The target is a nucleotide-binding universal stress protein of the UspA family, from Nitrosomonas.

Target sequence: MESKKVLVTTDFSDVSFAALTYAAKMKENQITLLSILQMGDVPPDLLKQMPDPGVIQEYREKVLEQTKEKLESIANQFFTGTNIKTDVVVCDEDVASEICTYAKDDAIDMIVMTGQGRGALGSLFIGSTVQKVLRMATVPVLVIPKTAE

Starting nanobody, numbered sequentially along the chain: QVQLQESGGGLVQAGGSLRLSCTTSGFTFSDYDLSWFRQAPGEEREFVGEIYPSGRFSRYADSVKGRFTISRDNAKNTFYLQMNSLKTEDTAVYYCARPLYNVPLKEAEFNGPWGQGTQVTVSS

Modelled complex:
Amino acid sequence: MESKKVLVTTDFSDVSFAALTYAAKMKENQITLLSILQMGDVPPDLLKQMPDPGVIQEYREKVLEQTKEKLESIANQFFTGTNIKTDVVVCDEDVASEICTYAKDDAIDMIVMTGQGRGALGSLFIGSTVQKVLRMATVPVLVIPKTAE
Amino acid sequence: QVQLQESGGGLVQAGGSLRLSCTTSGFTFSDYDLSWFRQAPGEEREFVGEIYPSGRFSRYADSVKGRFTISRDNAKNTFYLQMNSLKTEDTAVYYCARPLYNVPLKEAEFNGPWGQGTQVTVSS
């Protein structure tokens, strides 16, 4: 079977780990684990605690740096012995567009994502980001249910 | 309001064990990383460890790695610090914390809110 470049996305939630668990079974492929980091505006309460204007830039740098560290830690726990790459991209606007652009730029063969859990009536709800990716992607998208064992 | 309450501290001999508890309210417990910190007299609050929302992953400061274990019970909105092989250097007030802005930074100023903590004293 030919080696493929597989993009796996995570927002660090329990729901997203289903996709990582599934992708960990794809050991002969090149795995890229991607997180899209939305920083947004600095919370008003934090601004009150950090009155020095220069500290806001330091805060944003710490957020990015420690997000990268967390993603690498997760990758090492899921993908031991796997050809794995991690990446964090800052994007405050359209997360789905960024995922699809990343996949195109990196010549990804397949996107693996977790759908959201079941709704109030027990049906599977697919989250808005996943729905947008499904409409925009030019490669296969594999959607993993929340409770994949 | 977000509240975290520590309990379970006490006096214990070196080599002994102790289990701390943190009960929480005012937020969706299962959505958050949760952390333990400690503060010895005259020192800054230092990171002890963190447990991820799933309970399957955790990380620890080098000084406690292999001796301390964090666990969580999402049904009870409670998480725990199991401390084994205690050393006199572990003597401190222990605090539990949550990321203030849903951003899991290890520095104490990005975590809280802080309660009174629970005193752990390890005698030789």

The structures and binding effects described here all come from computation rather than measurement.

What do Pro53Tyr, Ser54Gln and Phe57Leu together do to the nanobody's binding?

Prediction: They impair it. All three sit in the binder's CDR2 loop. In the starting design, our baseline, Ser54 makes a backbone hydrogen bond with target Asp14, Phe57 rests against target Phe17, Gln77 and Phe78, and Pro53 has no consistent partner. The variant cannot be placed reliably, so crowding near Asp14 and loss of aromatic packing are only possible causes.

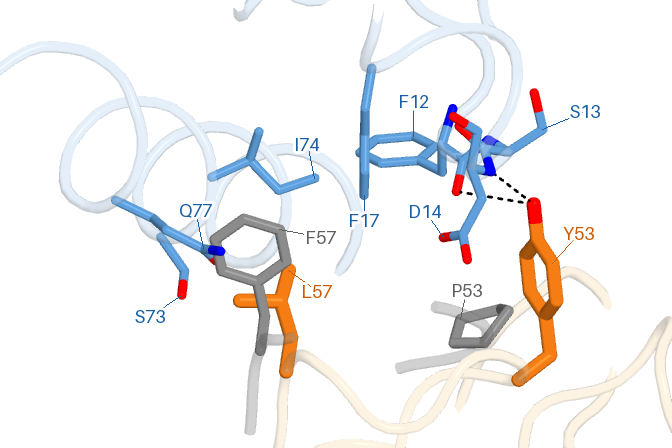
Phe57Leu and Pro53Tyr near target Asp14, Phe17 and Gln77, with old side chains gray, new ones orange and target residues blue. In every panel, a dashed line is a polar contact in that particular model; only those that persist from model to model count as bonds in the text.

Which binds more strongly, the baseline or a variant with Phe57Leu, Tyr101Phe and Phe110His?

Prediction: The baseline does. In CDR3, Tyr101 lies against target Pro43, Asp45 and Leu46, while Phe110 meets target Leu46, Met50 and Tyr59. Polar histidine may suit that greasy patch less well, but the variant has no dependable model, and it also loses the ring at 57 and the hydroxyl at 101.

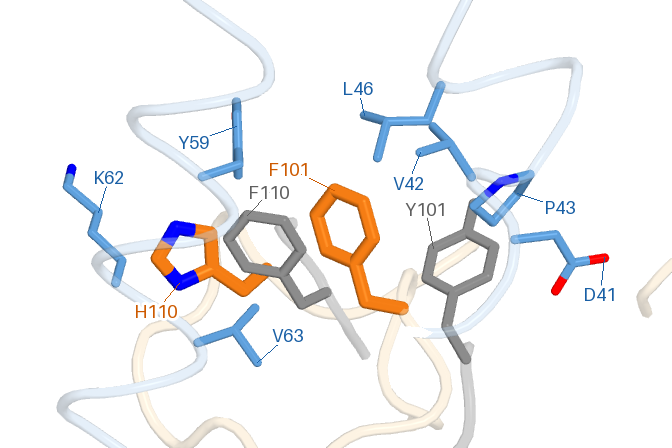
Tyr101Phe and Phe110His beside target Pro43, Leu46 and Tyr59.

Would combining Phe57Met, Ser58Val and Leu105Glu be a step backward?

Prediction: Yes, binding worsens. Leu105 in CDR3 nestles among Tyr59, Lys62, Val63 and Gln66 on a target helix, where burying a charged glutamate could be costly. Phe57 again loses its ring, while Ser58 has no regular contact to lose. The variant's position is uncertain, and the effects cannot be separated.

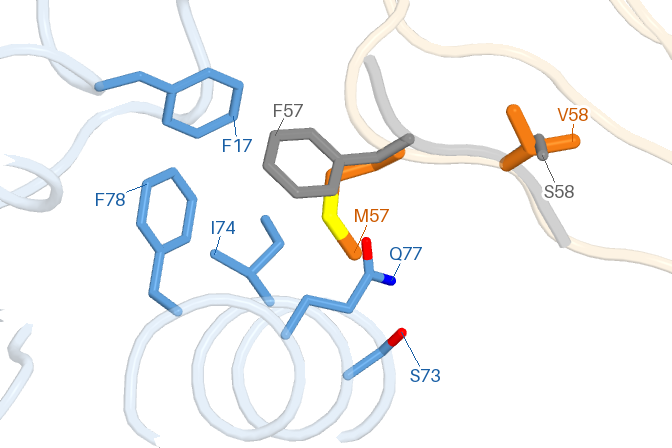
Phe57Met and Ser58Val overlaid on the baseline pose, with target Phe17, Gln77 and Phe78.

Would the nanobody bind better or worse after Arg56Ile, Val103Gly and Asn111Phe?

Prediction: Far better, and this variant becomes the baseline. Arg56 in CDR2 only grazes target Phe17 and Gln77, whereas Ile56 packs against target Phe78 and makes a backbone hydrogen bond with Gln77. A compact hydrophobic side chain plausibly suits this aromatic surface better than a long charged one.

In CDR3, Gly103 gives up valine's contact with target Val63 and just brushes Lys70, and position 111 has no stable target contact before or after. Binder Tyr52 also gains a hydrogen bond to the backbone of target Phe12 and packing against Asp14 and Phe17. The credit belongs to the three substitutions as a set.

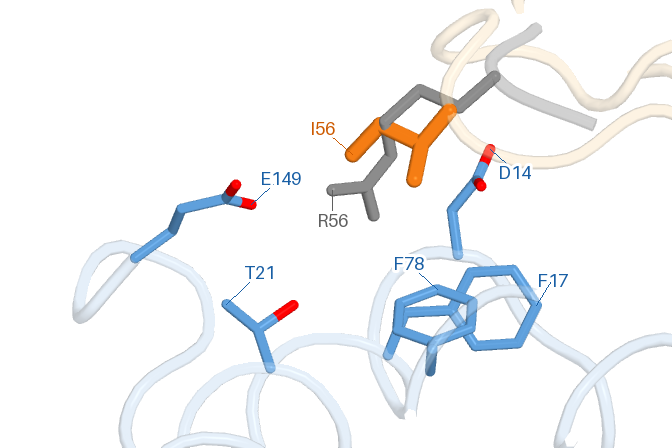
Arg56Ile with target Asp14, Phe17 and Phe78.

How does a variant with Ile56Gln, Arg59Glu and Glu107Gly compare with this new baseline?

Prediction: It probably underperforms by a wide margin. Binder Arg59, in CDR2, lies against target Lys70, so reversing its charge looks attractive on paper. But the step also replaces Ile56 and removes CDR3's Glu107 side chain, which touches target Lys62 and hydrogen-bonds to Gln66. No trustworthy complex emerges to show which change matters.

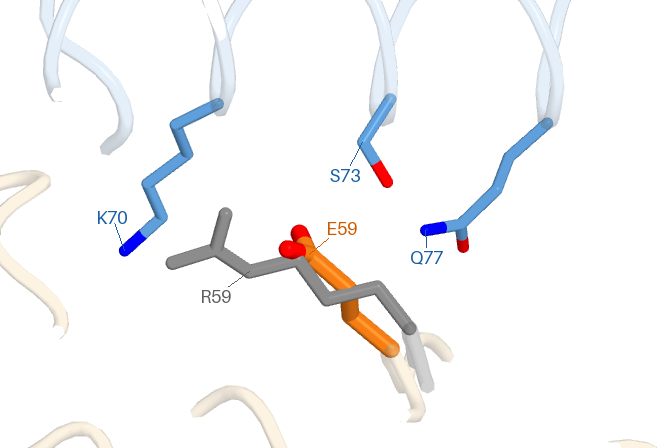
Arg59Glu near target Lys70, Ser73 and Gln77.

Suppose we need a binder at least as good as the baseline. Does Ile56Ser with Glu107Asp clear that bar?

Prediction: No, it falls short. Ser56 gains a hydrogen bond to target Asp14, and Asp107 forms a salt bridge with target Lys62. In exchange, position 56 lets go of target Gln77 and Phe78, position 107 loses its bond to Gln66, and binder Leu105 loses contact with target Tyr59 and Lys62. New polar contacts must compete with water, and these apparently do not repay the losses.

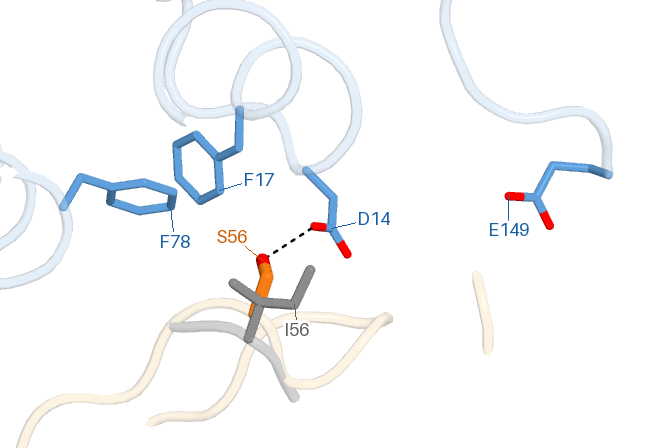
Ile56Ser among target Asp14, Phe17 and Phe78.

What happens to binding with Glu50Trp, Ile56Thr and Arg59Trp?

Prediction: It is severely impaired. Glu50 in CDR2 forms a salt bridge with target Lys70, which tryptophan cannot reproduce. Two bulky rings might also crowd that lysine, while threonine offers target Phe78 less hydrophobic surface than isoleucine. These are inferences from the baseline, since the variant finds no clear placement.

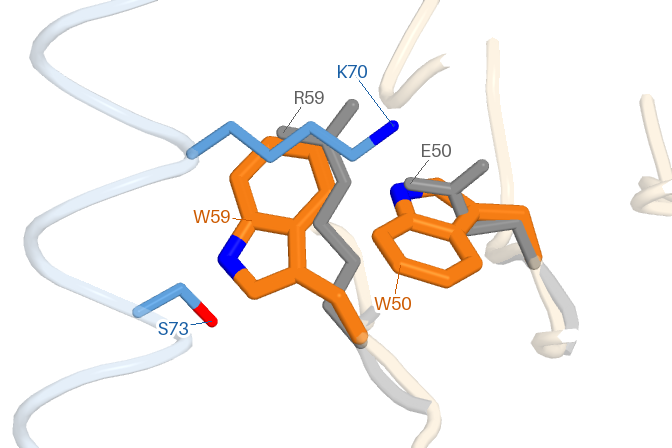
Arg59Trp and Glu50Trp overlaid on the baseline pose, with target Lys70 and Ser73.

Rank Phe57Gln plus Glu107His against the baseline: which holds the target more tightly?

Prediction: The baseline, by a long way. There, Phe57 spans target Phe17, Ser73, Ile74 and Gln77, a surface that flexible, polar glutamine probably covers poorly. Histidine at 107 may also forfeit the hydrogen bond to target Gln66, though the variant's geometry is too uncertain to tell.

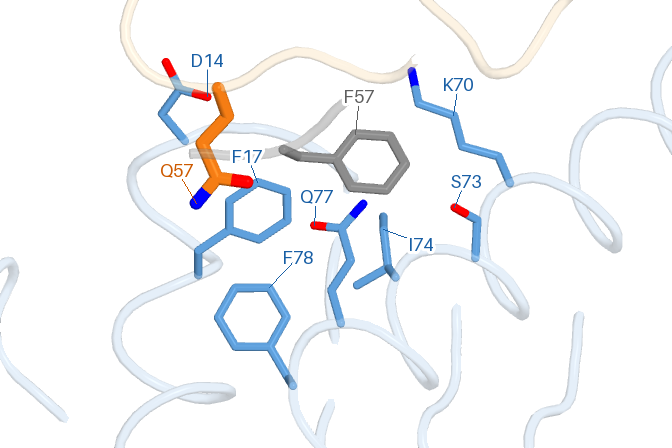
Phe57Gln facing target Phe17, Ser73, Ile74 and Gln77.

Would Pro53His with Leu105Gln set the binder back?

Prediction: Yes, binding worsens sharply. Pro53 touches target Asp14 in this baseline, and its rigid ring may help shape CDR2. Glutamine at 105 puts a polar group where leucine meets target Tyr59 and Val63. Either change could be responsible, and there is no credible bound structure to decide between them.

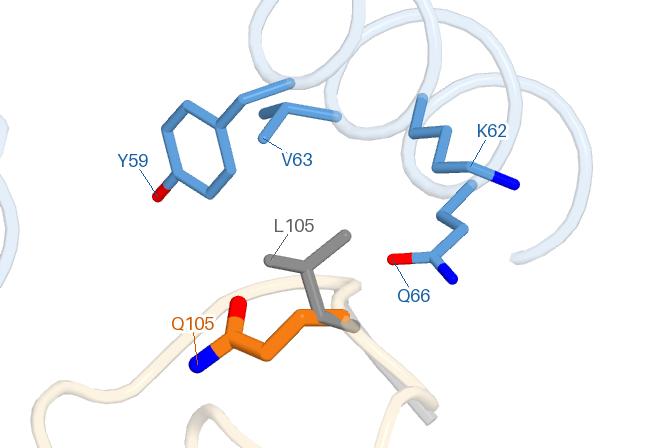
Leu105Gln alongside target Tyr59, Lys62, Val63 and Gln66.

Is binding better or worse after Arg59Gly and Phe110Met?

Prediction: Much worse, apparently. Glycine removes a positive charge near target Lys70, but also the side chain that packs against it. Methionine stays hydrophobic yet lacks the flat ring that Phe110 sets against target Leu46 and Tyr59. Lost packing is a reasonable guess, although the variant's contacts are unresolved.

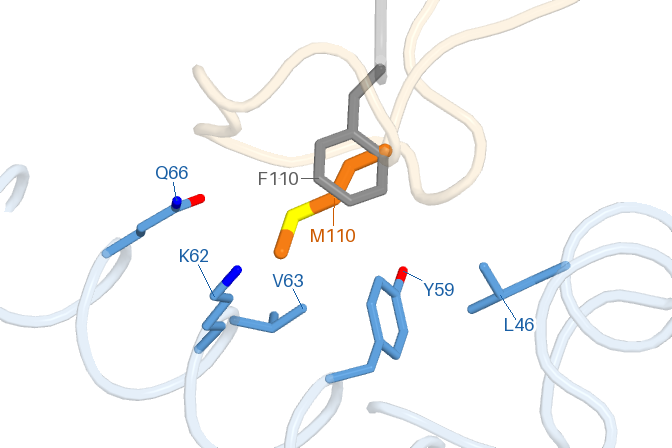
Phe110Met near target Leu46, Tyr59 and Val63.

How does the combination of Asp33Ser, Ser54Glu and Arg59Lys measure up to the baseline?

Prediction: It probably falls far behind. Asp33 in CDR1 makes a salt bridge with target Lys70, which neutral serine cannot. Ser54 hydrogen-bonds to target Asp14, where glutamate would bring like charges together. Lysine at 59 preserves the charge and seems the mildest change, but no reliable model confirms that.

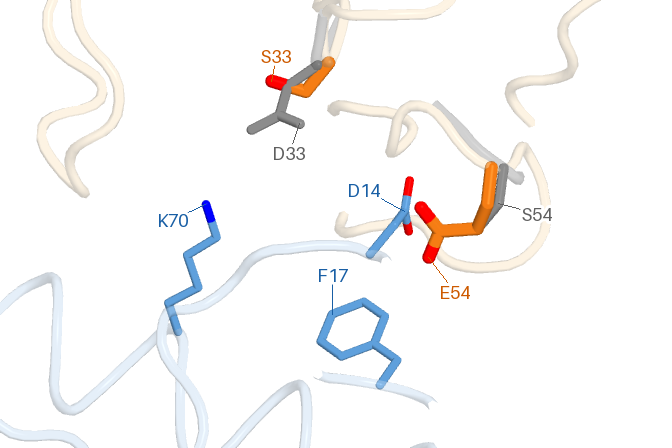
Ser54Glu and Asp33Ser overlaid on the baseline pose, with target Asp14, Phe17 and Lys70.

Does a variant carrying Arg59Asp, Lys106Ser and Glu107Gln at least match the baseline?

Prediction: No, it falls far short. Lys106 in CDR3 forms a salt bridge with target Glu69 and a backbone hydrogen bond with Gln66. Serine cannot supply that bridge, and Gln107 removes a negative charge near target Lys62. The variant cannot be positioned with confidence, and any attraction between Asp59 and target Lys70 seems insufficient to compensate.

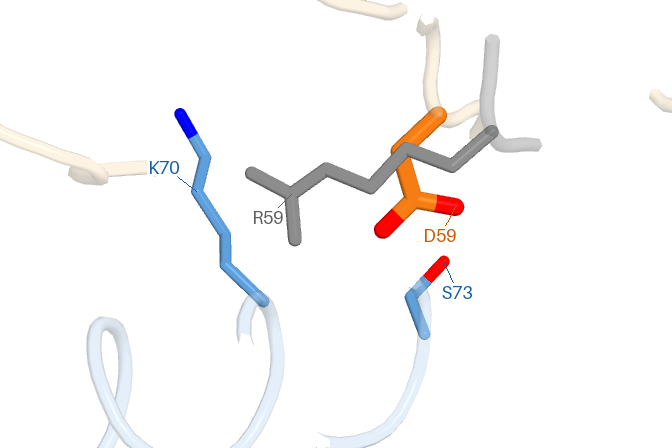
Arg59Asp beside target Lys70 and Ser73.

What effect do Asp33Leu and Ser54His have on binding?

Prediction: They weaken it greatly. Leucine is close to aspartate in shape but has no charge to pair with target Lys70. Histidine may be too large for the spot where Ser54 bonds to target Asp14. With no convincing complex, both explanations stay tentative.

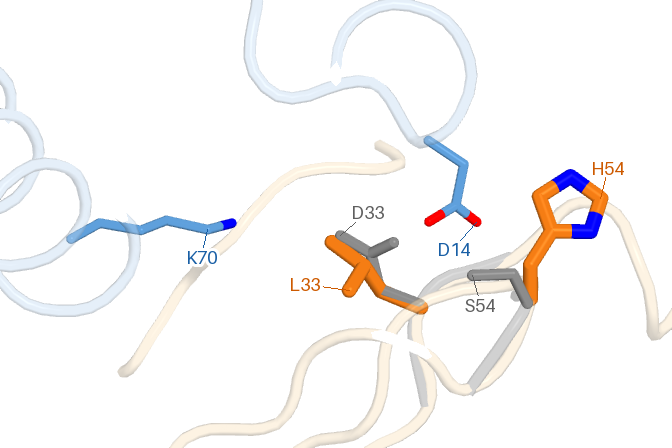
Ser54His and Asp33Leu overlaid on the baseline pose, with target Asp14 and Lys70.

Which is the stronger binder, a variant with Tyr52His, Phe57Ile and Leu105Glu, or the baseline?

Prediction: The baseline is much stronger. Its Tyr52, in CDR2, touches target Phe12, Asp14, Phe17 and Lys70, hydrogen-bonding to Lys70 and the Phe12 backbone. The variant has no well-defined placement, and histidine need not be the cause, since the step also removes the Phe57 ring and puts a charge in Leu105's largely hydrophobic seat.

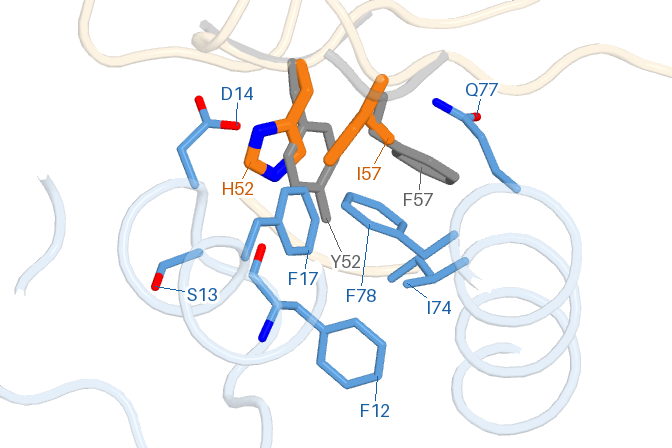
Phe57Ile and Tyr52His overlaid on the baseline pose, with target Phe12, Asp14, Phe17 and Ile74.

Would Tyr52Ser with Ser54Gly be a step backward?

Prediction: No, it is a large step forward, and both substitutions are kept. Ser52 trades tyrosine's broad contacts for a hydrogen bond to target Asp14, while Gly54 retains the backbone bond to that residue. Nearby, binder Ile56 gains packing against target Asp14, Phe57 against target Lys70, and Arg59 against target Ser73. Smaller side chains may let CDR2 settle closer, though neither substitution is tested alone.

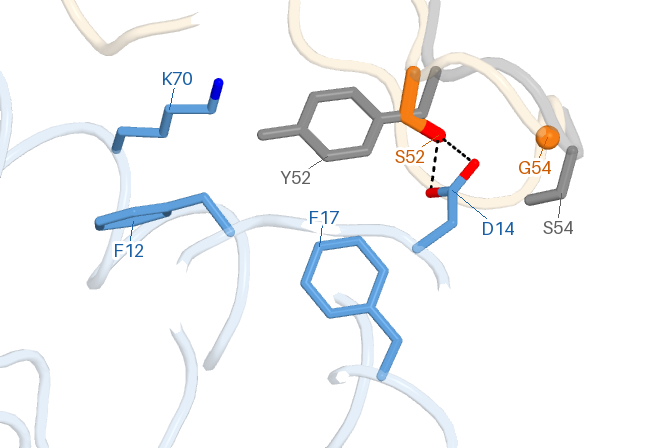
Tyr52Ser and Ser54Gly with target Phe12, Asp14, Phe17 and Lys70.

This variant ranks best overall. It carries Tyr52Ser, Ser54Gly, Arg56Ile, Val103Gly and Asn111Phe, has a confidently modelled interface, and is predicted to bind far better than the start.

Final sequence: QVQLQESGGGLVQAGGSLRLSCTTSGFTFSDYDLSWFRQAPGEEREFVGEISPGGIFSRYADSVKGRFTISRDNAKNTFYLQMNSLKTEDTAVYYCARPLYNGPLKEAEFFGPWGQGTQVTVSS

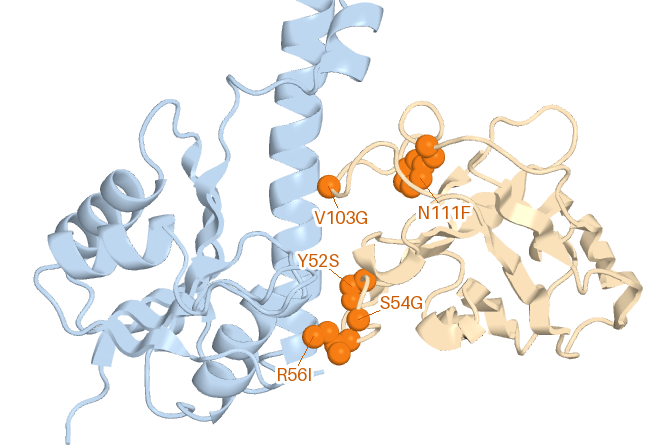
The final complex, with the target pale blue, the binder pale orange and side chains that differ from the start as orange spheres.

So what does this target want? The predictions favor a CDR2 with small residues at 52 and 54 that hydrogen-bond to target Asp14, followed by hydrophobic Ile56 and aromatic Phe57 around target Phe17 and Gln77. They also favor keeping acidic Asp33 and Glu50 paired with target Lys70.

In CDR3, the favored design sets Gly103 and Pro104 against target Lys70, with hydrophobic packing from Tyr101 on target Pro43, Leu105 on target Tyr59 and Val63, and Phe110 on target Leu46 and Tyr59. Charged Lys106 and Glu107 add polar links to target Glu69 and Gln66.

Because the substitutions come in groups, the warnings are provisional. The predictions lean against bulk at 54, polar residues at 56 or 105, loss of the phenylalanine at 57 or 110, and loss of the acids facing target Lys70. Every variant replacing binder Arg59 or Glu107 also ranks lower, so even Arg59's awkward-looking charge is not reason enough to change it.